The binder, a nanobody, covered a surface of strands and neighbouring loops on a bacterial PilZ domain-containing protein. Methionine, proline and phenylalanine side chains lay there among polar and charged ones.

Target sequence: MVETRNAPRVRTAMPAHIERAGKKITCMIRDISTSGAALQFFDGTDRIPASFDLIIPEHGLKLSCRVAWRAPFRMGVMFL

Starting nanobody: QVQLQESGGGLVQPGGSLRLSCAASGFTFSSYVMSWVRQAPEKGLEWVSTISSSGSYTYYKDSVKGRFTVSRDNAKNTLYLQMNSLKPEDAAQYYCARINPDQDIGSLGIFDLRGQGTQVTVSS

Predicted structure:
Amino acid sequence: MVETRNAPRVRTAMPAHIERAGKKITCMIRDISTSGAALQFFDGTDRIPASFDLIIPEHGLKLSCRVAWRAPFRMGVMFL
Amino acid sequence: QVQLQESGGGLVQPGGSLRLSCAASGFTFSSYVMSWVRQAPEKGLEWVSTISSSGSYTYYKDSVKGRFTVSRDNAKNTLYLQMNSLKPEDAAQYYCARINPDQDIGSLGIFDLRGQGTQVTVSS
């Protein structure tokens, strides 16, 4: 059996959020695959922790994430 | 042609209410996540609220949560922002904006289309 880690990323515009310490940090999923996602933030990424749960209400999903790369308003995450 | 047109701005007293509308044309409105953003001279461009394409999920900047309500009527191609308990710090030019995940500039670069805006002024 061959499981590819480079499965195609699907472009999307899904609202999502992170819940930390009773606060909800809104973001947009720009693309997503079975292994990770690219996220857009509105207030910057400098205070987003290196590990977090990503909540996608439209699909009832809660995905554990680790930050793979960080830019000022964008980041890539890997699903754990 | 693809257009967004905001309306409903005006002058209100602190504690007052306004309802903004945004008429969309030239694209399949119901397929897009939509947002409200605002610009005041001293604060720059600022995200206010986002609503899912179906209207089922809404998101707000913390400072407006509980006072503002975003909604949409996909049959009328219209986005709304009900603004209650208005404060002087809410005074700004308000824009509706369409999300495009291919845009890549700044915190608000995900938006590929917005209208001319509508002015909200709160007398102090």

All structures and binding effects described here were predicted by computation, and none was measured. Residues are numbered sequentially along each chain, without an antibody numbering scheme. Each trial was compared with the parent sequence, the best design up to that point.

## Trial 1: Q103L

Gln103, in the binder's CDR3, made a backbone hydrogen bond to target Arg30. Introduced into the binder, Q103L improved the predicted affinity and was carried forward. Leu103 kept the bond, and binder Ile99 gained contact with target Ala13, although these small differences did not clearly explain the gain.

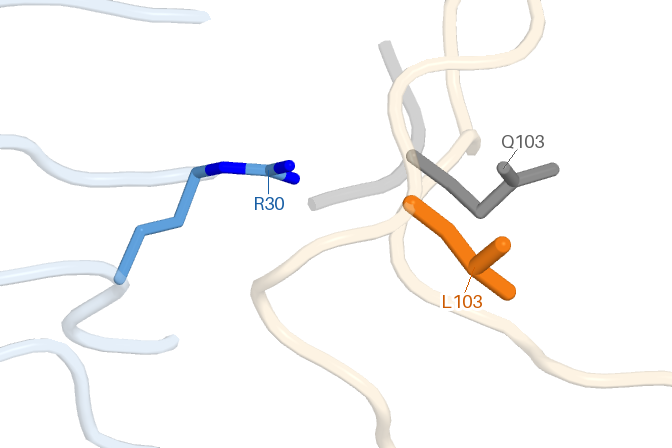
Q103L beside target Arg30, with the old side chain in gray, the new one in orange and the target in blue. The close-ups each come from a single predicted structure, whose polar contacts are dashed; the discussion ignores those that don't recur across predictions.

## Trial 2: I99E and I110S

In CDR3, Ile99 lay against target Ala13 and Met28, and Ile110 against Met28, Arg30 and Gln40. Predicted binding after I99E and I110S was greatly reduced, and the parent sequence stood. No reliable complex could be modelled. Polar replacements probably removed useful hydrophobic packing, but their separate effects were unknown.

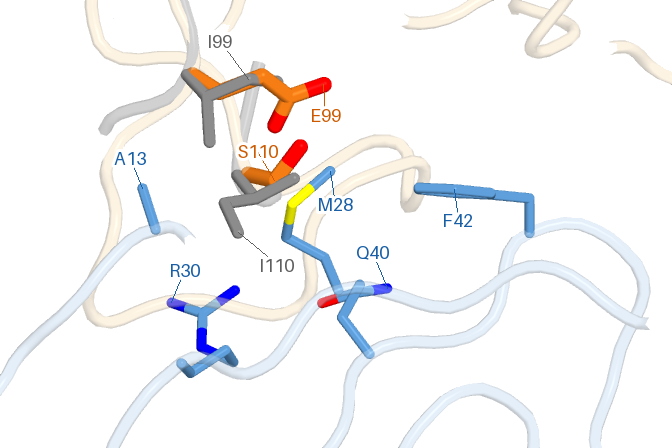
I99E and I110S, overlaid on the parent pose, with target Ala13, Met28, Arg30, Gln40 and Phe42.

## Trial 3: P101R and G109E

Pro101 of CDR3 touched target Thr12, Ala13 and Arg30, with a backbone hydrogen bond to the last, while binder Gly109 only grazed Arg30. Together, P101R and G109E strengthened predicted binding, and both were kept. Arg101 merely brushed target Ala13 and Arg30, as Glu109 did Gln40. Among other rearrangements, binder Asn100 gained a backbone hydrogen bond to Arg30 and Ile99 reached target Phe42, while salt bridges to target Arg11 and Asp43 were lost. The benefit may have come from a reshaped loop.

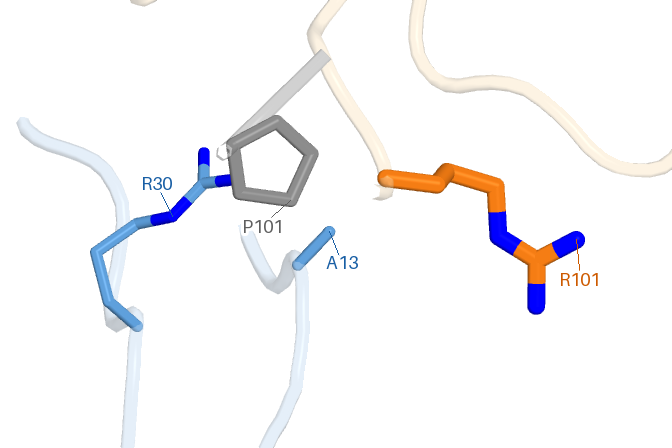
P101R near target Ala13 and Arg30, with the old binder overlaid on the new pose.

## Trial 4: T50S

Thr50 of CDR2 made only glancing contact with target Pro15 and Phe42. With T50S, the computed affinity was severely compromised, and the change was dropped. The variant had no dependable pose. Threonine's methyl group may have supported nearby side chains, but its light contacts did not explain so large a loss.

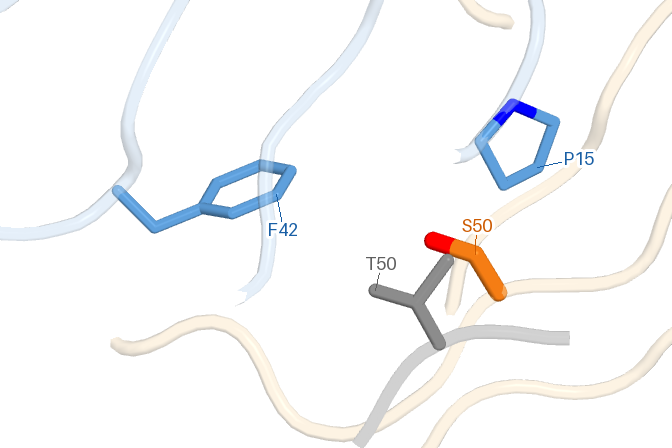
T50S beside target Pro15 and Phe42.

## Trial 5: L103V and I110R

Binder Leu103 rested on target Arg11 and Thr12, and Ile110 on Gln40 and Phe42. Modelled binding after L103V and I110R fell sharply, so neither was kept. Val103 touched target Arg30 instead, while Arg110 lay against Gln40 and Phe73 and hydrogen-bonded to the Phe42 backbone. A charge beside these aromatic rings may have been costly, though the shorter residue at 103 could also have contributed.

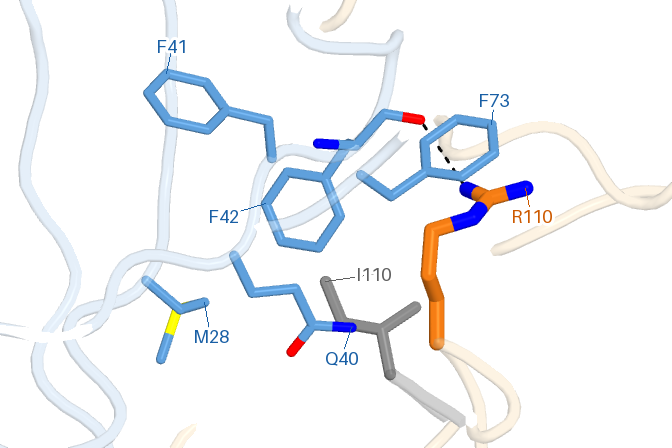
I110R among target Met28, Gln40, Phe41, Phe42 and Phe73.

## Trial 6: Y59W and L103D

Tyr59 of CDR2 contacted target Pro15, Ala16 and Thr26, and binder Leu103 contacted Arg11 and Thr12. Y59W with L103D strengthened predicted binding, and both entered the parent sequence. In a shifted pose, Trp59 spanned target Ala13, Pro15, Thr26, Cys27, Met28 and Phe42 and hydrogen-bonded to the Cys27 backbone. Asp103 formed salt bridges with target Arg11 and Arg30. The broad indole appeared to suit the largely nonpolar patch, and the carboxylate the basic one, but this trial could not divide the credit.

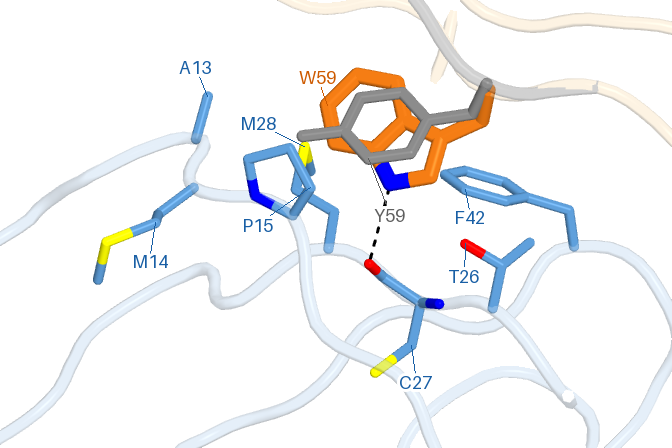
Y59W with target Ala13, Pro15, Thr26, Cys27, Met28 and Phe42, the old binder overlaid on the new pose.

## Trial 7: I105G and S107D

Neither Ile105 nor Ser107 of CDR3 touched the target consistently. Introducing I105G and S107D roughly conserved the predicted affinity, and the parent sequence was retained. The new residues also lacked lasting contacts, which probably explained the tolerance, although binder Asn100 lost its backbone hydrogen bond to target Arg30.

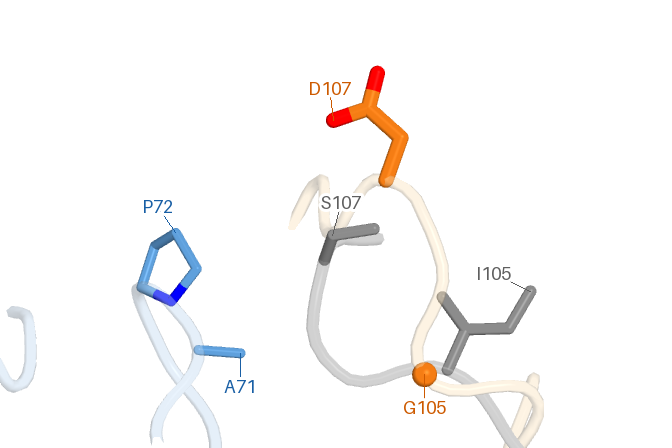
I105G and S107D with target Ala71 and Pro72.

## Trial 8: W59A

Binder Trp59 covered the target patch around Pro15, Met28 and Phe42 and bonded to the Cys27 backbone. Predicted binding after W59A was reduced, so tryptophan stayed. Ala59 reached only target Thr26, and the pose shifted, bringing binder Ser52 and Ser56 into hydrogen bonds with target Glu58. These apparently could not compensate for the missing indole.

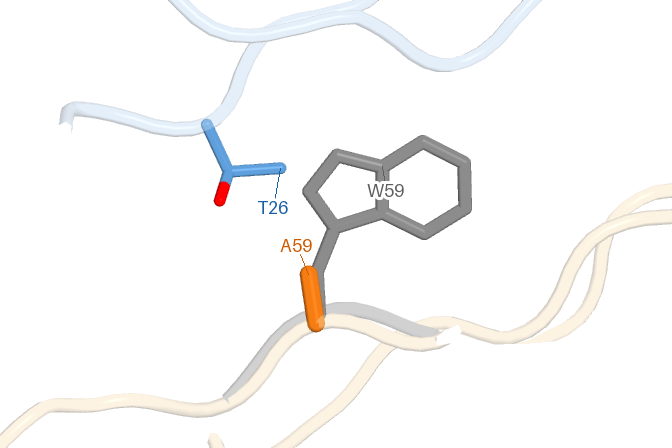
W59A beside target Thr26, with the old binder overlaid on the new pose.

## Trial 9: Y57Q and W59I

Tyr57 of CDR2 lay along target Ala13, Met14 and Pro15 and hydrogen-bonded to Glu58, adjoining the patch under Trp59. Y57Q with W59I greatly weakened computed binding, and both were discarded. Gln57 hydrogen-bonded to target Thr12 and the Ala13 backbone, while Ile59 touched only Pro15 and Met28. The new polar bonds seemed a poor exchange for broad aromatic packing.

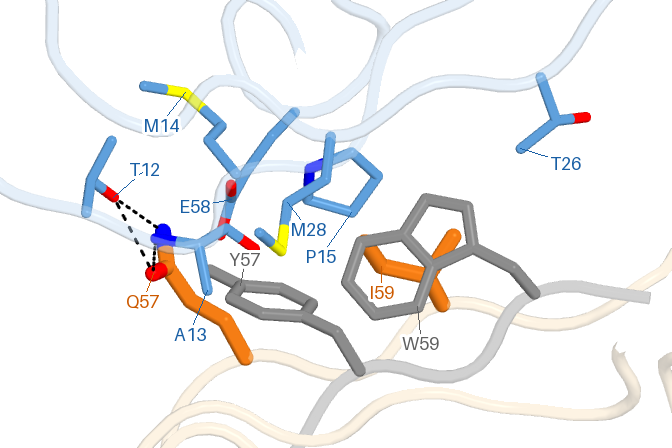
Y57Q and W59I with target Thr12, Ala13, Met14, Pro15, Met28 and Glu58.

## Trial 10: D103Y

Binder Asp103 formed salt bridges with target Arg11 and Arg30. On its own, D103Y gave a far lower predicted affinity and was not adopted. Tyr103 lay against the same arginines but could not pair with their charges, suggesting that charge mattered more than bulk in this pose.

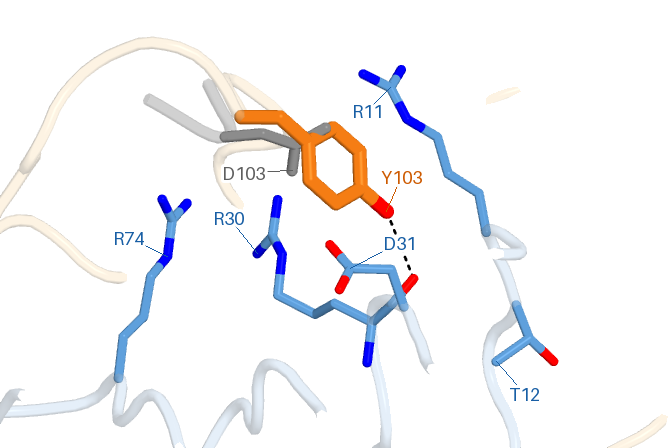
D103Y among target Arg11, Thr12, Arg30, Asp31 and Arg74.

## Trial 11: G106A

Gly106 of CDR3 had no persistent contact with the target. Modelled binding after G106A was essentially unchanged, and the parent sequence stood. Ala106 likewise made no regular contact, so the added methyl group probably had little to engage or obstruct.

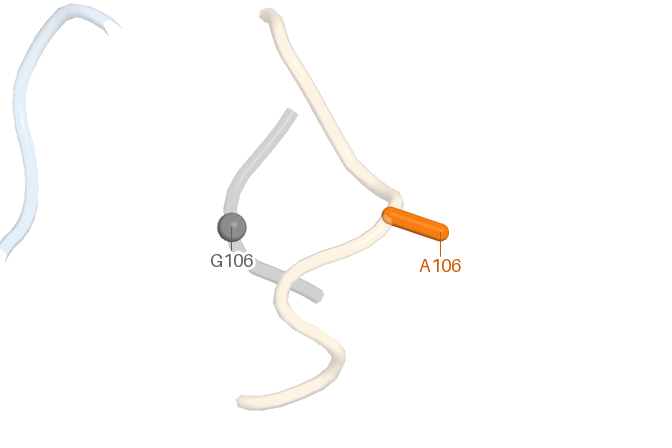
G106A, with the old binder overlaid on the new pose and no target residue near enough to draw.

## Trial 12: Y57L and W59V

Binder Tyr57 and Trp59 shared contact with target Ala13 and Pro15 and hydrogen-bonded to Glu58 and the Cys27 backbone, respectively. Y57L with W59V severely weakened predicted binding, and neither was retained. Leu57 still touched Ala13 and Pro15, and Val59 touched Pro15 and Thr26, but the hydrogen bonds were gone. Hydrophobic character alone appeared insufficient without the reach and polar groups of the aromatic residues.

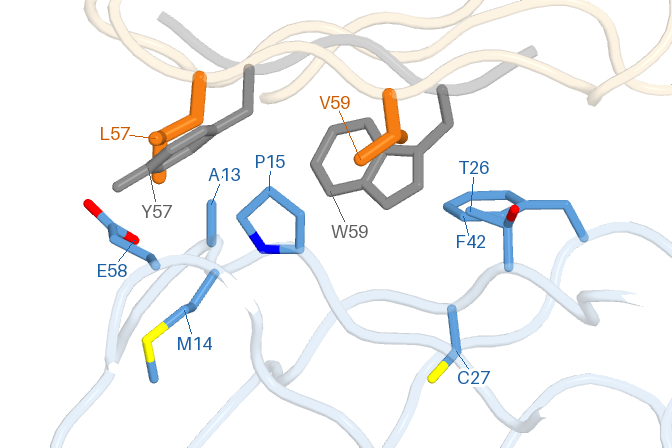
Y57L and W59V with target Ala13, Pro15, Thr26, Cys27, Phe42 and Glu58.

## Trial 13: W59Y and S107D

Binder Trp59 reached across to target Cys27, Met28 and Phe42, whereas Ser107 had no stable partner. Introducing W59Y and S107D lowered the computed affinity, and the pair was dropped. The pose shifted, leaving Tyr59 on target Pro15, Ala16, Thr26 and Pro57 without the Cys27 bond. Asp107 made a backbone hydrogen bond to target Arg74. Because S107D had been tolerated in trial 7, losing the indole was the likelier cause, though it was not isolated here.

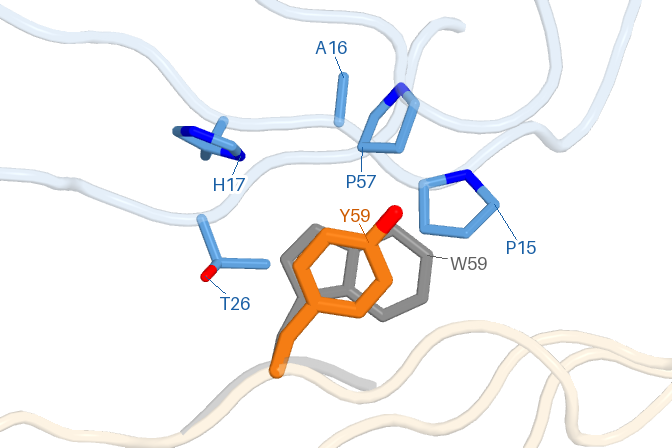
W59Y with target Pro15, Ala16, His17, Thr26 and Pro57, the old binder overlaid on the new pose.

## Trial 14: S107D and I110P

Binder Ile110 sat against target Phe42 and Phe73, while Ser107 made no lasting contact. Predicted binding after S107D and I110P was reduced, leaving the parent sequence in place. Asp107 touched target Trp69 and Ala71 and formed a salt bridge with Arg74. Pro110 kept only Phe73, and binder Ile99 and Asn100 lost their respective contacts with Phe42 and Arg30. Proline may have distorted the loop enough to outweigh the new salt bridge, but it was not tested alone.

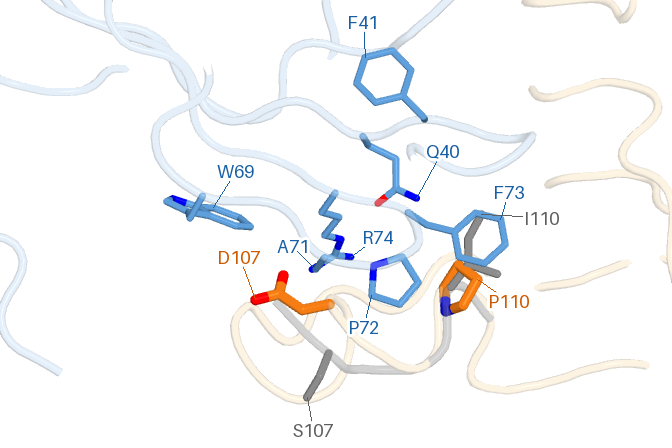
S107D and I110P with target Gln40, Trp69, Ala71, Phe73 and Arg74.

## Trial 15: W59Y and I110G

Binder Trp59 and Ile110 both touched target Phe42, with the former also covering Met28 and the latter Phe73. W59Y with I110G greatly weakened modelled binding, and both were rejected. No trustworthy pose emerged. Removing packing from CDR2 and CDR3 at once plausibly left too little hold around Phe42.

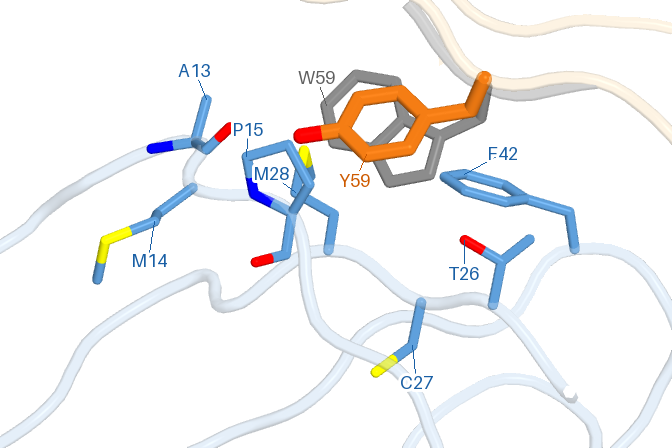
W59Y, overlaid on the parent pose, with target Ala13, Pro15, Thr26, Cys27, Met28 and Phe42.

## Trial 16: Y57K and W59T

Binder Tyr57 and Trp59 together covered the target from Ala13 to Pro15 and from Thr26 to Met28. With Y57K and W59T, the predicted affinity was severely compromised, and the parent sequence was kept. The binder could not be placed with confidence, possibly because a flexible charged residue and a small polar one could not replace the rings.

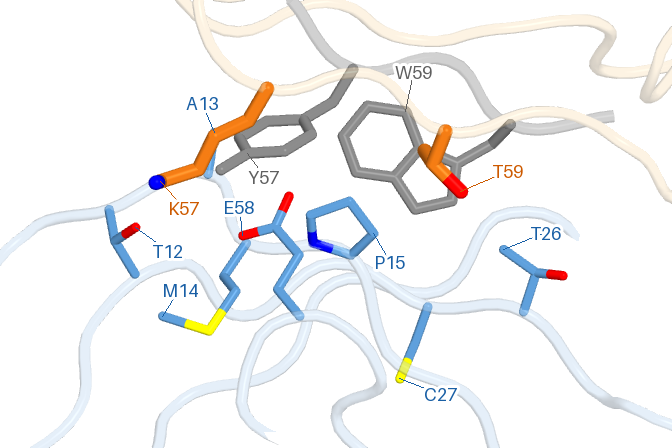
Y57K and W59T with target Ala13, Met14, Pro15, Thr26, Cys27 and Glu58.

## The best design and the target's preferences

The best design came from trial 6 and differed from the start by Y59W, P101R, Q103D and G109E. Its predicted binding was far better than that of the starting nanobody, and its interface was modelled with confidence.

Final sequence: QVQLQESGGGLVQPGGSLRLSCAASGFTFSSYVMSWVRQAPEKGLEWVSTISSSGSYTWYKDSVKGRFTVSRDNAKNTLYLQMNSLKPEDAAQYYCARINRDDDIGSLEIFDLRGQGTQVTVSS

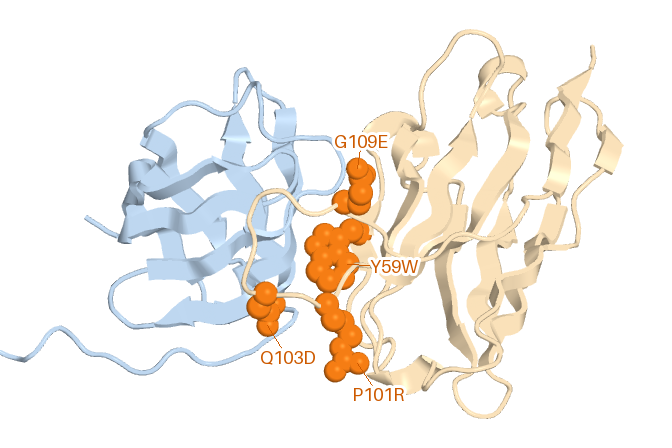
The final complex, with the target in pale blue, the binder in pale orange and side chains that differ from the start as orange spheres.

The predictions favored large aromatic residues in CDR2. Tryptophan at binder position 59 covered the target patch around Pro15, Met28 and Phe42 while bonding to the Cys27 backbone, and tyrosine at 57 extended that cover and reached Glu58. In CDR3 they favored aspartate at 103 facing target Arg11 and Arg30, isoleucines at 99 and 110 against Phe42, and Arg101 with Glu109. The evidence for positions 57, 99, 101, 109 and 110 came only from paired changes. Binder positions 105 to 107 appeared more tolerant. The predictions argued against shrinking the CDR2 aromatics, exchanging Asp103 for a bulky neutral residue, replacing the isoleucines at 99 and 110 with polar or backbone-altering residues, and trimming Thr50 to serine.